# Substitutions in a minibinder against a DUF4279 protein

The target was the DUF4279 domain-containing protein from Zooshikella ganghwensis.

Target sequence: MIMKNSTVKTYFLVADFSISTDEVSKILCLKPSDCANKAEIKNNQIGEPFKVINSYWELSLSTDTDPDLENYIINLIDILKERSSNINNLQKIAPNSELNIMLNVTIKPNCSFPGLLLSPKHMKFLVEHNINLVIDFM

Starting binder, 77 residues: MRRRRVSITLRYDEEDRALRITQRVIDYDTGEYLEEETLEIPEDDLDDHLPLVFTVTEDEDGDLHLDISLRPEPRER

Predicted complex (target, then binder):
């Protein structure tokens, strides 16, 4: 197969907030890739309507086939690092918000998965801003 | 076909001042957590265990297995 490595979707997720998604965007000075307020009606990928149970705000990077997972994390951290004060303000305004970096890794059958090395520099950024890292392998 | 998937969550606990690393084995179809293990690393010891190395392997049935290795020689400095 042309693609021998896993595919990765990487996004920054803000959850568990009661302010509007427009307010999150304004505070962060970032345009989300996807967002919805609680109770908003949206369609899933097969066209079925559903009511959003909890507000969410997502910023995703373009999906590609880079085999180095840390590059996905680094690129997202670089964007967030430029917004360090905005993230702090968001946490003051919406103290119950949960901040996550999400990696959804799809490992194709009989494909190898390169390891992931998470450097001290990047761990310290996550700790400083209380950002969780969640990696799902499927 | 995979019946299980694996997940890692790294979360800093401000109250305990510790990084929590949670490994989960999850039923692929239902999303139920089948197994859960948590390692806690105090913030003061964090540099002794970085970098973290994650590896994922696939067994004969196609199920994924996660191995998390802390730096093998954290005391060398």

All structures and binding outcomes described here were computed, and none was measured.

## Step 1: Y12L/P51F

In our computational screen, Y12L/P51F was predicted to strengthen binding over the starting design. In the binder's fourth strand, P51 had rested against target L117, whereas the larger F51 covered L117, L118, S119 and P120. In the first strand, L12 only grazed target V127, which Y12 had packed against. That strand also slipped in register, with binder R4 replacing V6 as the backbone partner of target F137. The broader packing may have helped, although neither substitution was tested alone. The pair became the current lead.

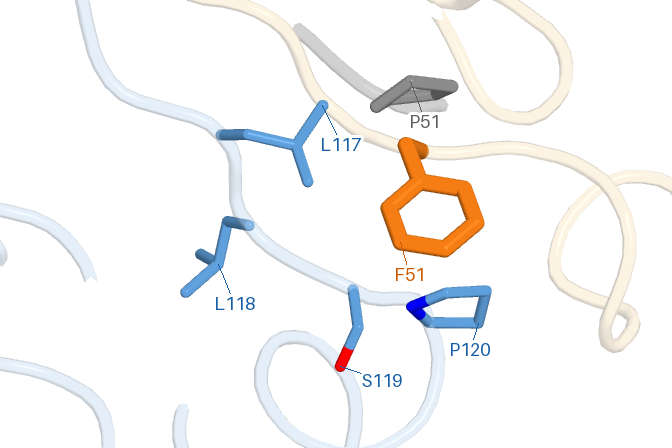
P51F beside target L117, L118, S119 and P120, with the old side chain gray, the new one orange and target residues blue. The close-ups each come from a single predicted structure, whose polar contacts are dashed; the text goes by what most predictions agree on, which may be fewer bonds.

## Step 2: R4I/R5Y/V56D

The takeaway for R4I/R5Y/V56D was that predicted binding deteriorated. The pose moved, and binder position 4 lost its backbone hydrogen bond to target F137. Y5 lay against target M138, giving up the arginine's salt bridge to D136. In the fourth strand, D56 kept the valine's contact with target F113 but not with F137. A carboxylate beside aromatic rings was plausibly costly, but any of the three could have contributed. The set was dropped.

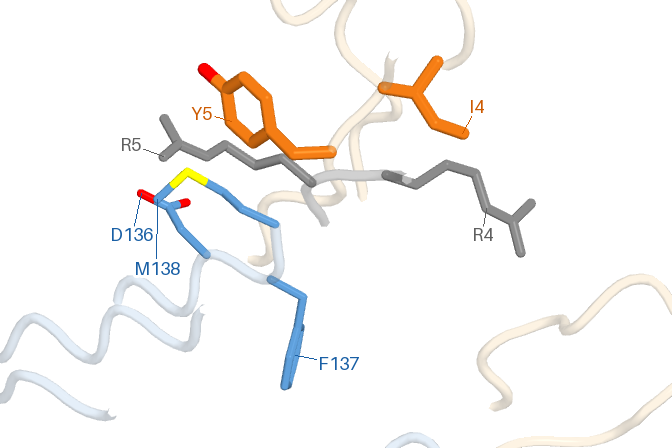
R4I and R5Y near target D136, F137 and M138, with the old binder laid onto the new pose.

## Step 3: R5Y

R5Y, when placed alone in the current lead, shifted predicted binding very unfavorably. Binder R5 had packed against target V134 and D136 and formed a salt bridge with the latter; the neutral tyrosine kept only the D136 packing. Its binder neighbors R4 and V6 also lost contacts with target F137. The charge pair probably anchored this register of the strand, and R5 stayed.

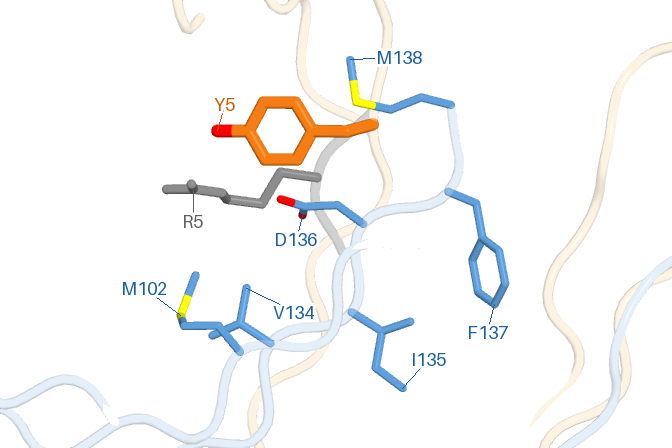
R5Y with target M102 and V134 through M138.

## Step 4: F54V

F54V rendered the binder more potent in the prediction and joined the current lead. In the binder's fourth strand, V54 kept the phenylalanine's backbone hydrogen bond and packing with target L116, but exchanged contacts with L118 and L133 for one with F137. The first strand returned to its original register, pairing binder V6 with target F137, and binder R2 regained a hydrogen bond to the target I107 backbone. A smaller side chain may have let both strands settle more comfortably.

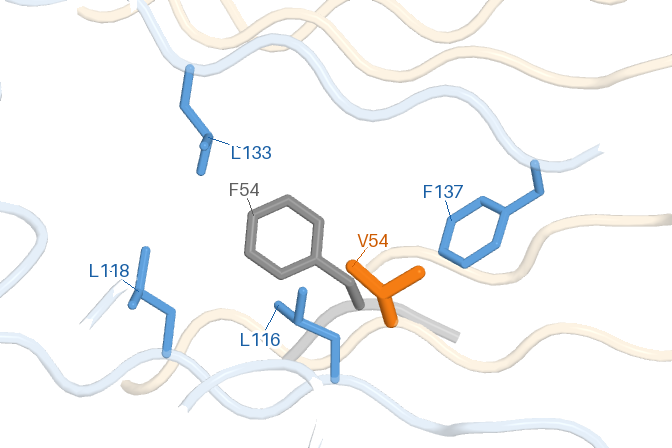
F54V among target L116, L118, L133 and F137.

## Step 5: V53I

The expectation for V53I was unchanged binding. In the binder's fourth strand, V53 had only brushed target L116 and L117, and the longer isoleucine packed against L117. Elsewhere, binder S7 lost its hydrogen bond to target D136. The extra hydrophobic contact brought no net benefit, and valine was retained.

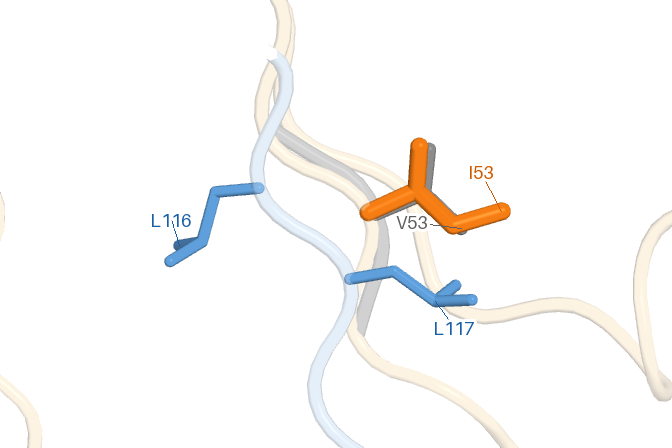
V53I beside target L116 and L117.

## Step 6: R2E

With R2E in place, the target was predicted to be engaged far less well than by the current lead. In the binder's N-terminal loop, R2 had hydrogen-bonded to the backbone of target I107 and packed against M138. Glutamate made no lasting contact, probably because it is shorter and cannot donate a side-chain hydrogen bond. A new salt bridge between binder R11 and target E98 did not compensate, so R2 stayed.

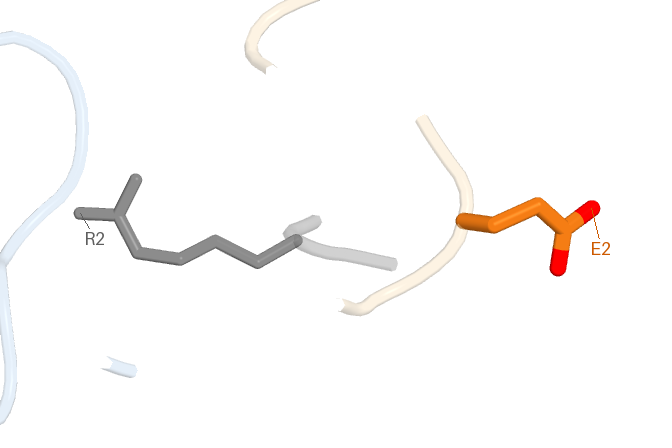
R2E, with the old binder laid onto the new pose and no target residue close enough to be drawn.

## Step 7: I8L

The screen predicted stronger binding for I8L, which entered the current lead. Both residues made the backbone hydrogen bond from the binder's first strand to target I135, but leucine also packed against that residue. Binder L52 gained contact with target L116, while a few contacts elsewhere disappeared. Leucine is the same size as isoleucine but branches farther from the backbone, so the gain likely came from shape.

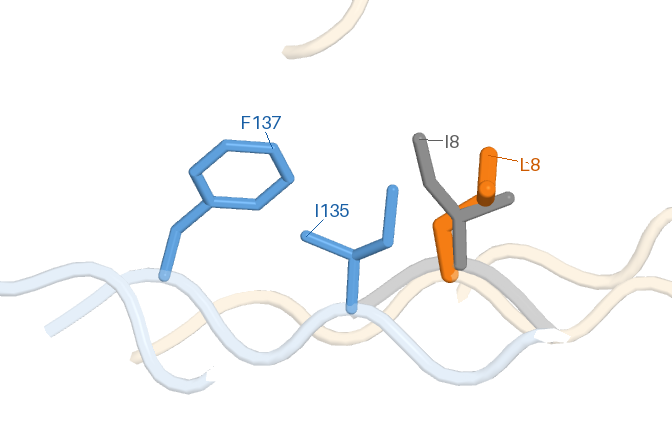
I8L beside target I135 and F137.

## Step 8: F51N/E58Q/L66K

For F51N/E58Q/L66K, the upshot was a steep decline in predicted binding. The pose shifted, and binder N51 retained only L117 from the target stretch that phenylalanine had covered. Binder Q58 touched target P109 where glutamate had touched F113. In the binder's fifth strand, K66 still met target F137, but brought a charge where leucine had been. Both lost hydrophobic side chains were plausible causes, and the set was discarded.

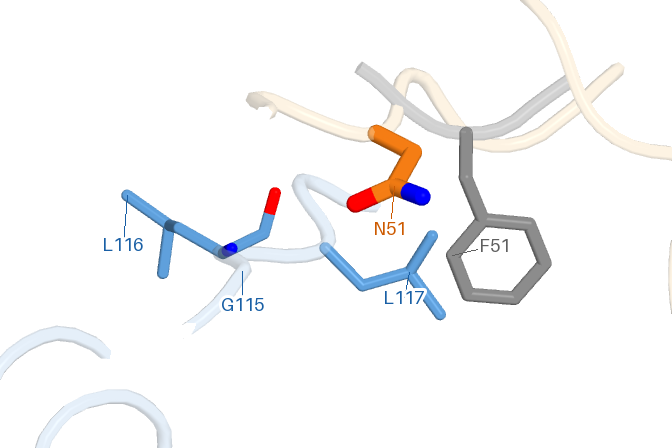
F51N near target G115, L116 and L117, with the old binder laid onto the new pose.

## Step 9: L8A/D47L/L52I

L8A/D47L/L52I, when introduced into the current lead, moved predicted binding sharply downward. Binder A8 kept the backbone bond to target I135 but lost the packing. In the fourth strand, I52 kept its backbone bond to target L118 and contact with M123, but packed against L118 instead of L116. Binder loop residue 47, previously just skimming target P120, now touched K124. Poorer hydrophobic filling may explain the decline, though the effects could not be separated. None was kept.

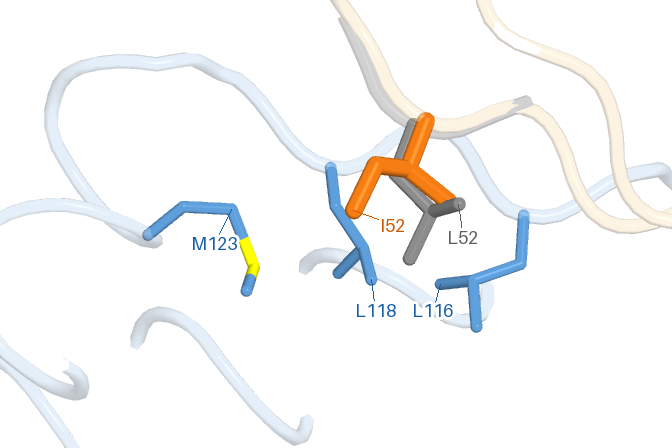
L52I among target L116, L118 and M123.

## Step 10: R5Y/L12Y/T57S

R5Y/L12Y/T57S made the binder a more potent one in the model, and all three were carried forward. Binder Y5 packed against target D136 and M138, which R5 had only grazed in this register. The restored Y12 packed against target V127, as L12 had by now been doing. In the binder's fourth strand, S57 lightly touched target F113, where threonine had made no stable contact.

Unlike in step 3, position 5 had no salt bridge to lose. That may explain why tyrosine was now acceptable, although the gain belonged to the three substitutions together.

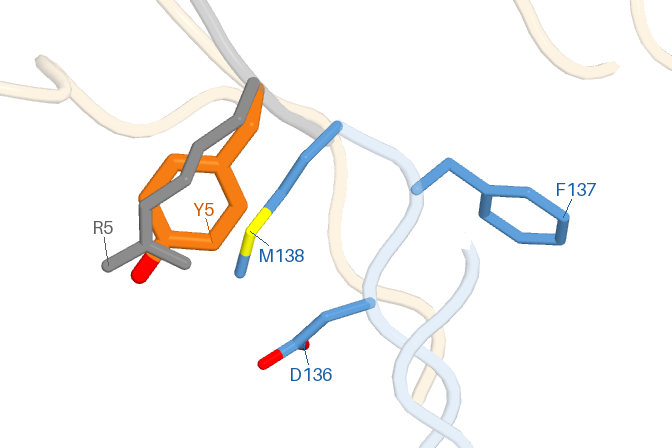
R5Y beside target D136, F137 and M138.

## Step 11: S7R

The forecast for S7R was that binding would stay about the same. In the binder's first strand, arginine replaced the serine's hydrogen bond to target D136 with a salt bridge and packed against V134 and D136. The cost of desolvating and ordering a long, charged side chain may have offset those additions. S7 remained.

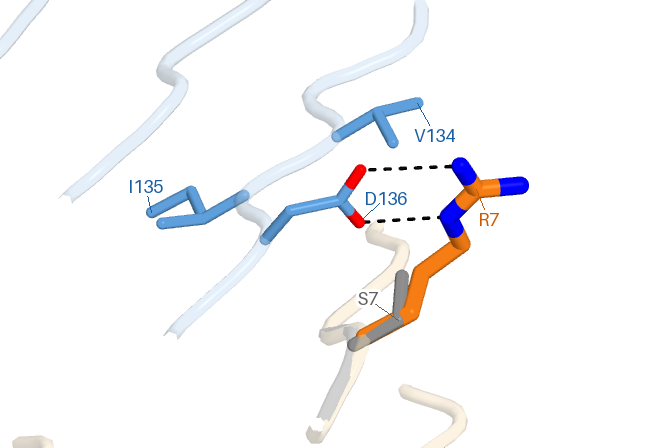
S7R beside target V134, I135 and D136.

## Step 12: V6I/Q23K

With V6I/Q23K in place, modelled engagement of the target matched the current lead's. Binder I6 preserved the valine's backbone bond to target F137, and position 23, in the binder's second strand, had no stable target contact as either residue. Binder V56 gained packing with target P114, while binder L8 lost it with I135. The pair was not adopted.

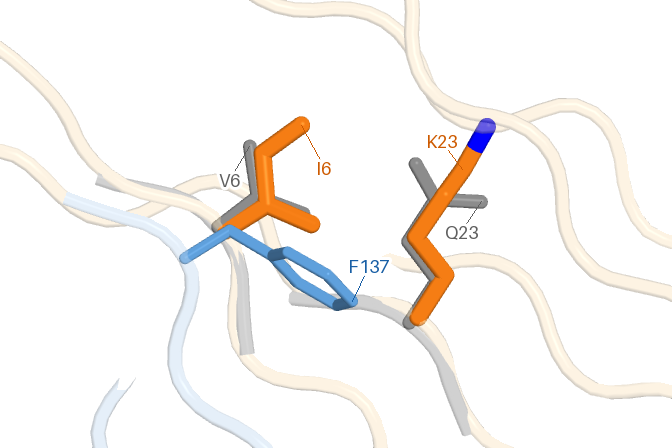
V6I and Q23K, with target F137.

## Step 13: V6I

In the screen, V6I alone was predicted to leave binding essentially unchanged. The binder's hydrogen bond to target F137 ran through the backbone, which valine and isoleucine supply equally, and the added carbon found no new contact. V6 stayed.

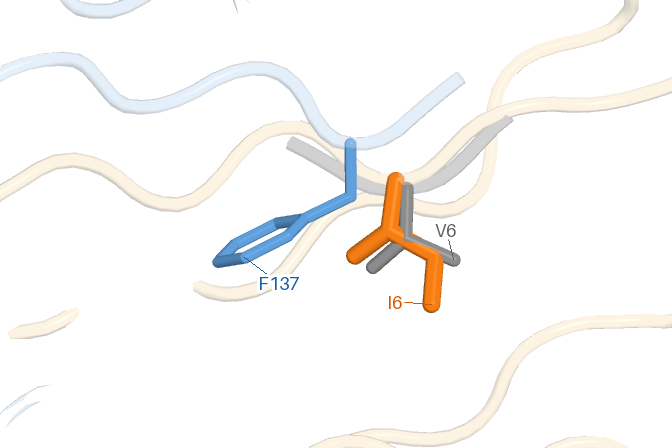
V6I beside target F137.

## Step 14: D48T/R77N

The takeaway for D48T/R77N was that predicted binding held steady. Both substitutions removed salt bridges from binder loops: D48 had paired with target K124, and R77 with target D68 and E70. T48 just brushed target P120, and N77 made no persistent contact. These charge pairs may have been worth little, or new packing by binder L19 and L46 on target M123 may have compensated. The current lead stood.

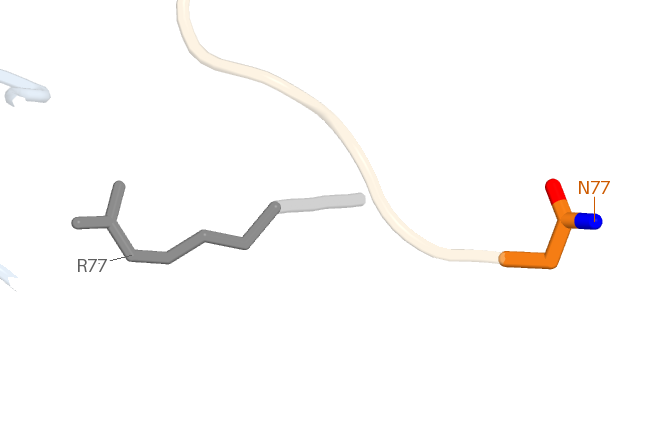
R77N, with the old binder laid onto the new pose and no target residue near enough to show.

## Step 15: D44K

D44K, when placed in the current lead, left predicted binding where it was. Neither aspartate nor lysine at this binder loop position made stable contact with the target, which probably explains the indifference to charge reversal. It was not retained.

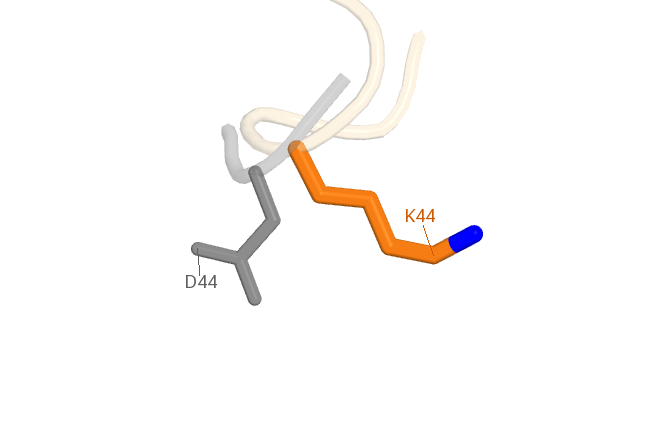
D44K, with no target residue within drawing range.

## Step 16: V54Y/R77N

V54Y/R77N rendered the binder less potent by prediction, and was set aside. Binder Y54 kept the backbone bond to target L116 but packed against F137 instead of L116. Nearby, binder L52 lost contact with target L116, and binder V56 with F137. N77 again gave up the salt bridges to target D68 and E70. Since R77N had been tolerated in step 14, crowding by the ring was the likelier cause, consistent with step 4, although V54Y was not tested alone.

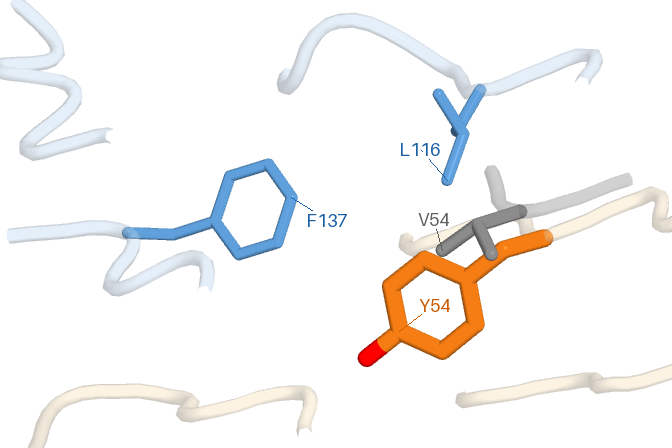
V54Y beside target L116 and F137.

## The overall design

The best design came from step 10. It carried R5Y/I8L/P51F/F54V/T57S relative to the start and was predicted to bind far better, with a confidently modelled interface.

Final binder: MRRRYVSLTLRYDEEDRALRITQRVIDYDTGEYLEEETLEIPEDDLDDHLFLVVTVSEDEDGDLHLDISLRPEPRER

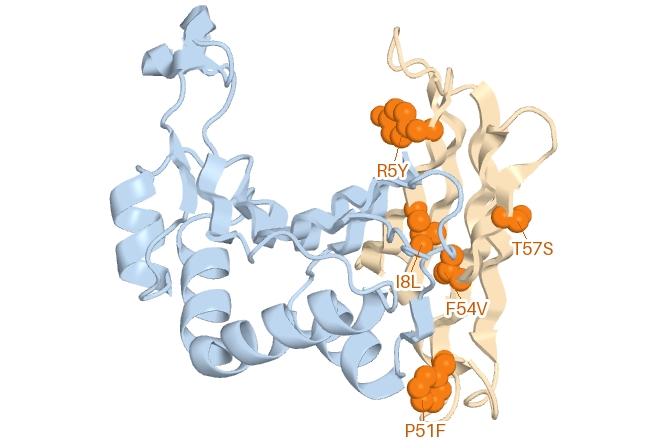
The final complex, with the target pale blue, the binder pale orange and side chains that differ from the start as orange spheres.

## What this target wants from a binder

The predictions favored a binder that paired with two target strands through backbone hydrogen bonds: binder positions 6, 8 and 10 with target F137, I135 and L133, and binder positions 52 and 54 with target L118 and L116.

Around that framework, they favored hydrophobic side chains of the right shape. Leucine suited binder position 8, and compact valine suited 54 better than an aromatic ring. Binder F51 across target L117 to P120, L52 against M123, and V56 and L66 against F137 also appeared worth preserving, although that evidence came from combined substitutions.

Near the binder's N terminus, arginine was strongly preferred to glutamate at position 2. Position 5 depended on context: arginine was favored while it paired with target D136, and tyrosine was accommodated once the register changed.

The predictions argued against putting polar or charged residues into the hydrophobic contacts, or removing leucine's packing at position 8. Slightly larger side chains at binder positions 6 and 53, a salt bridge at 7 and a charge reversal at 44 offered no predicted gain.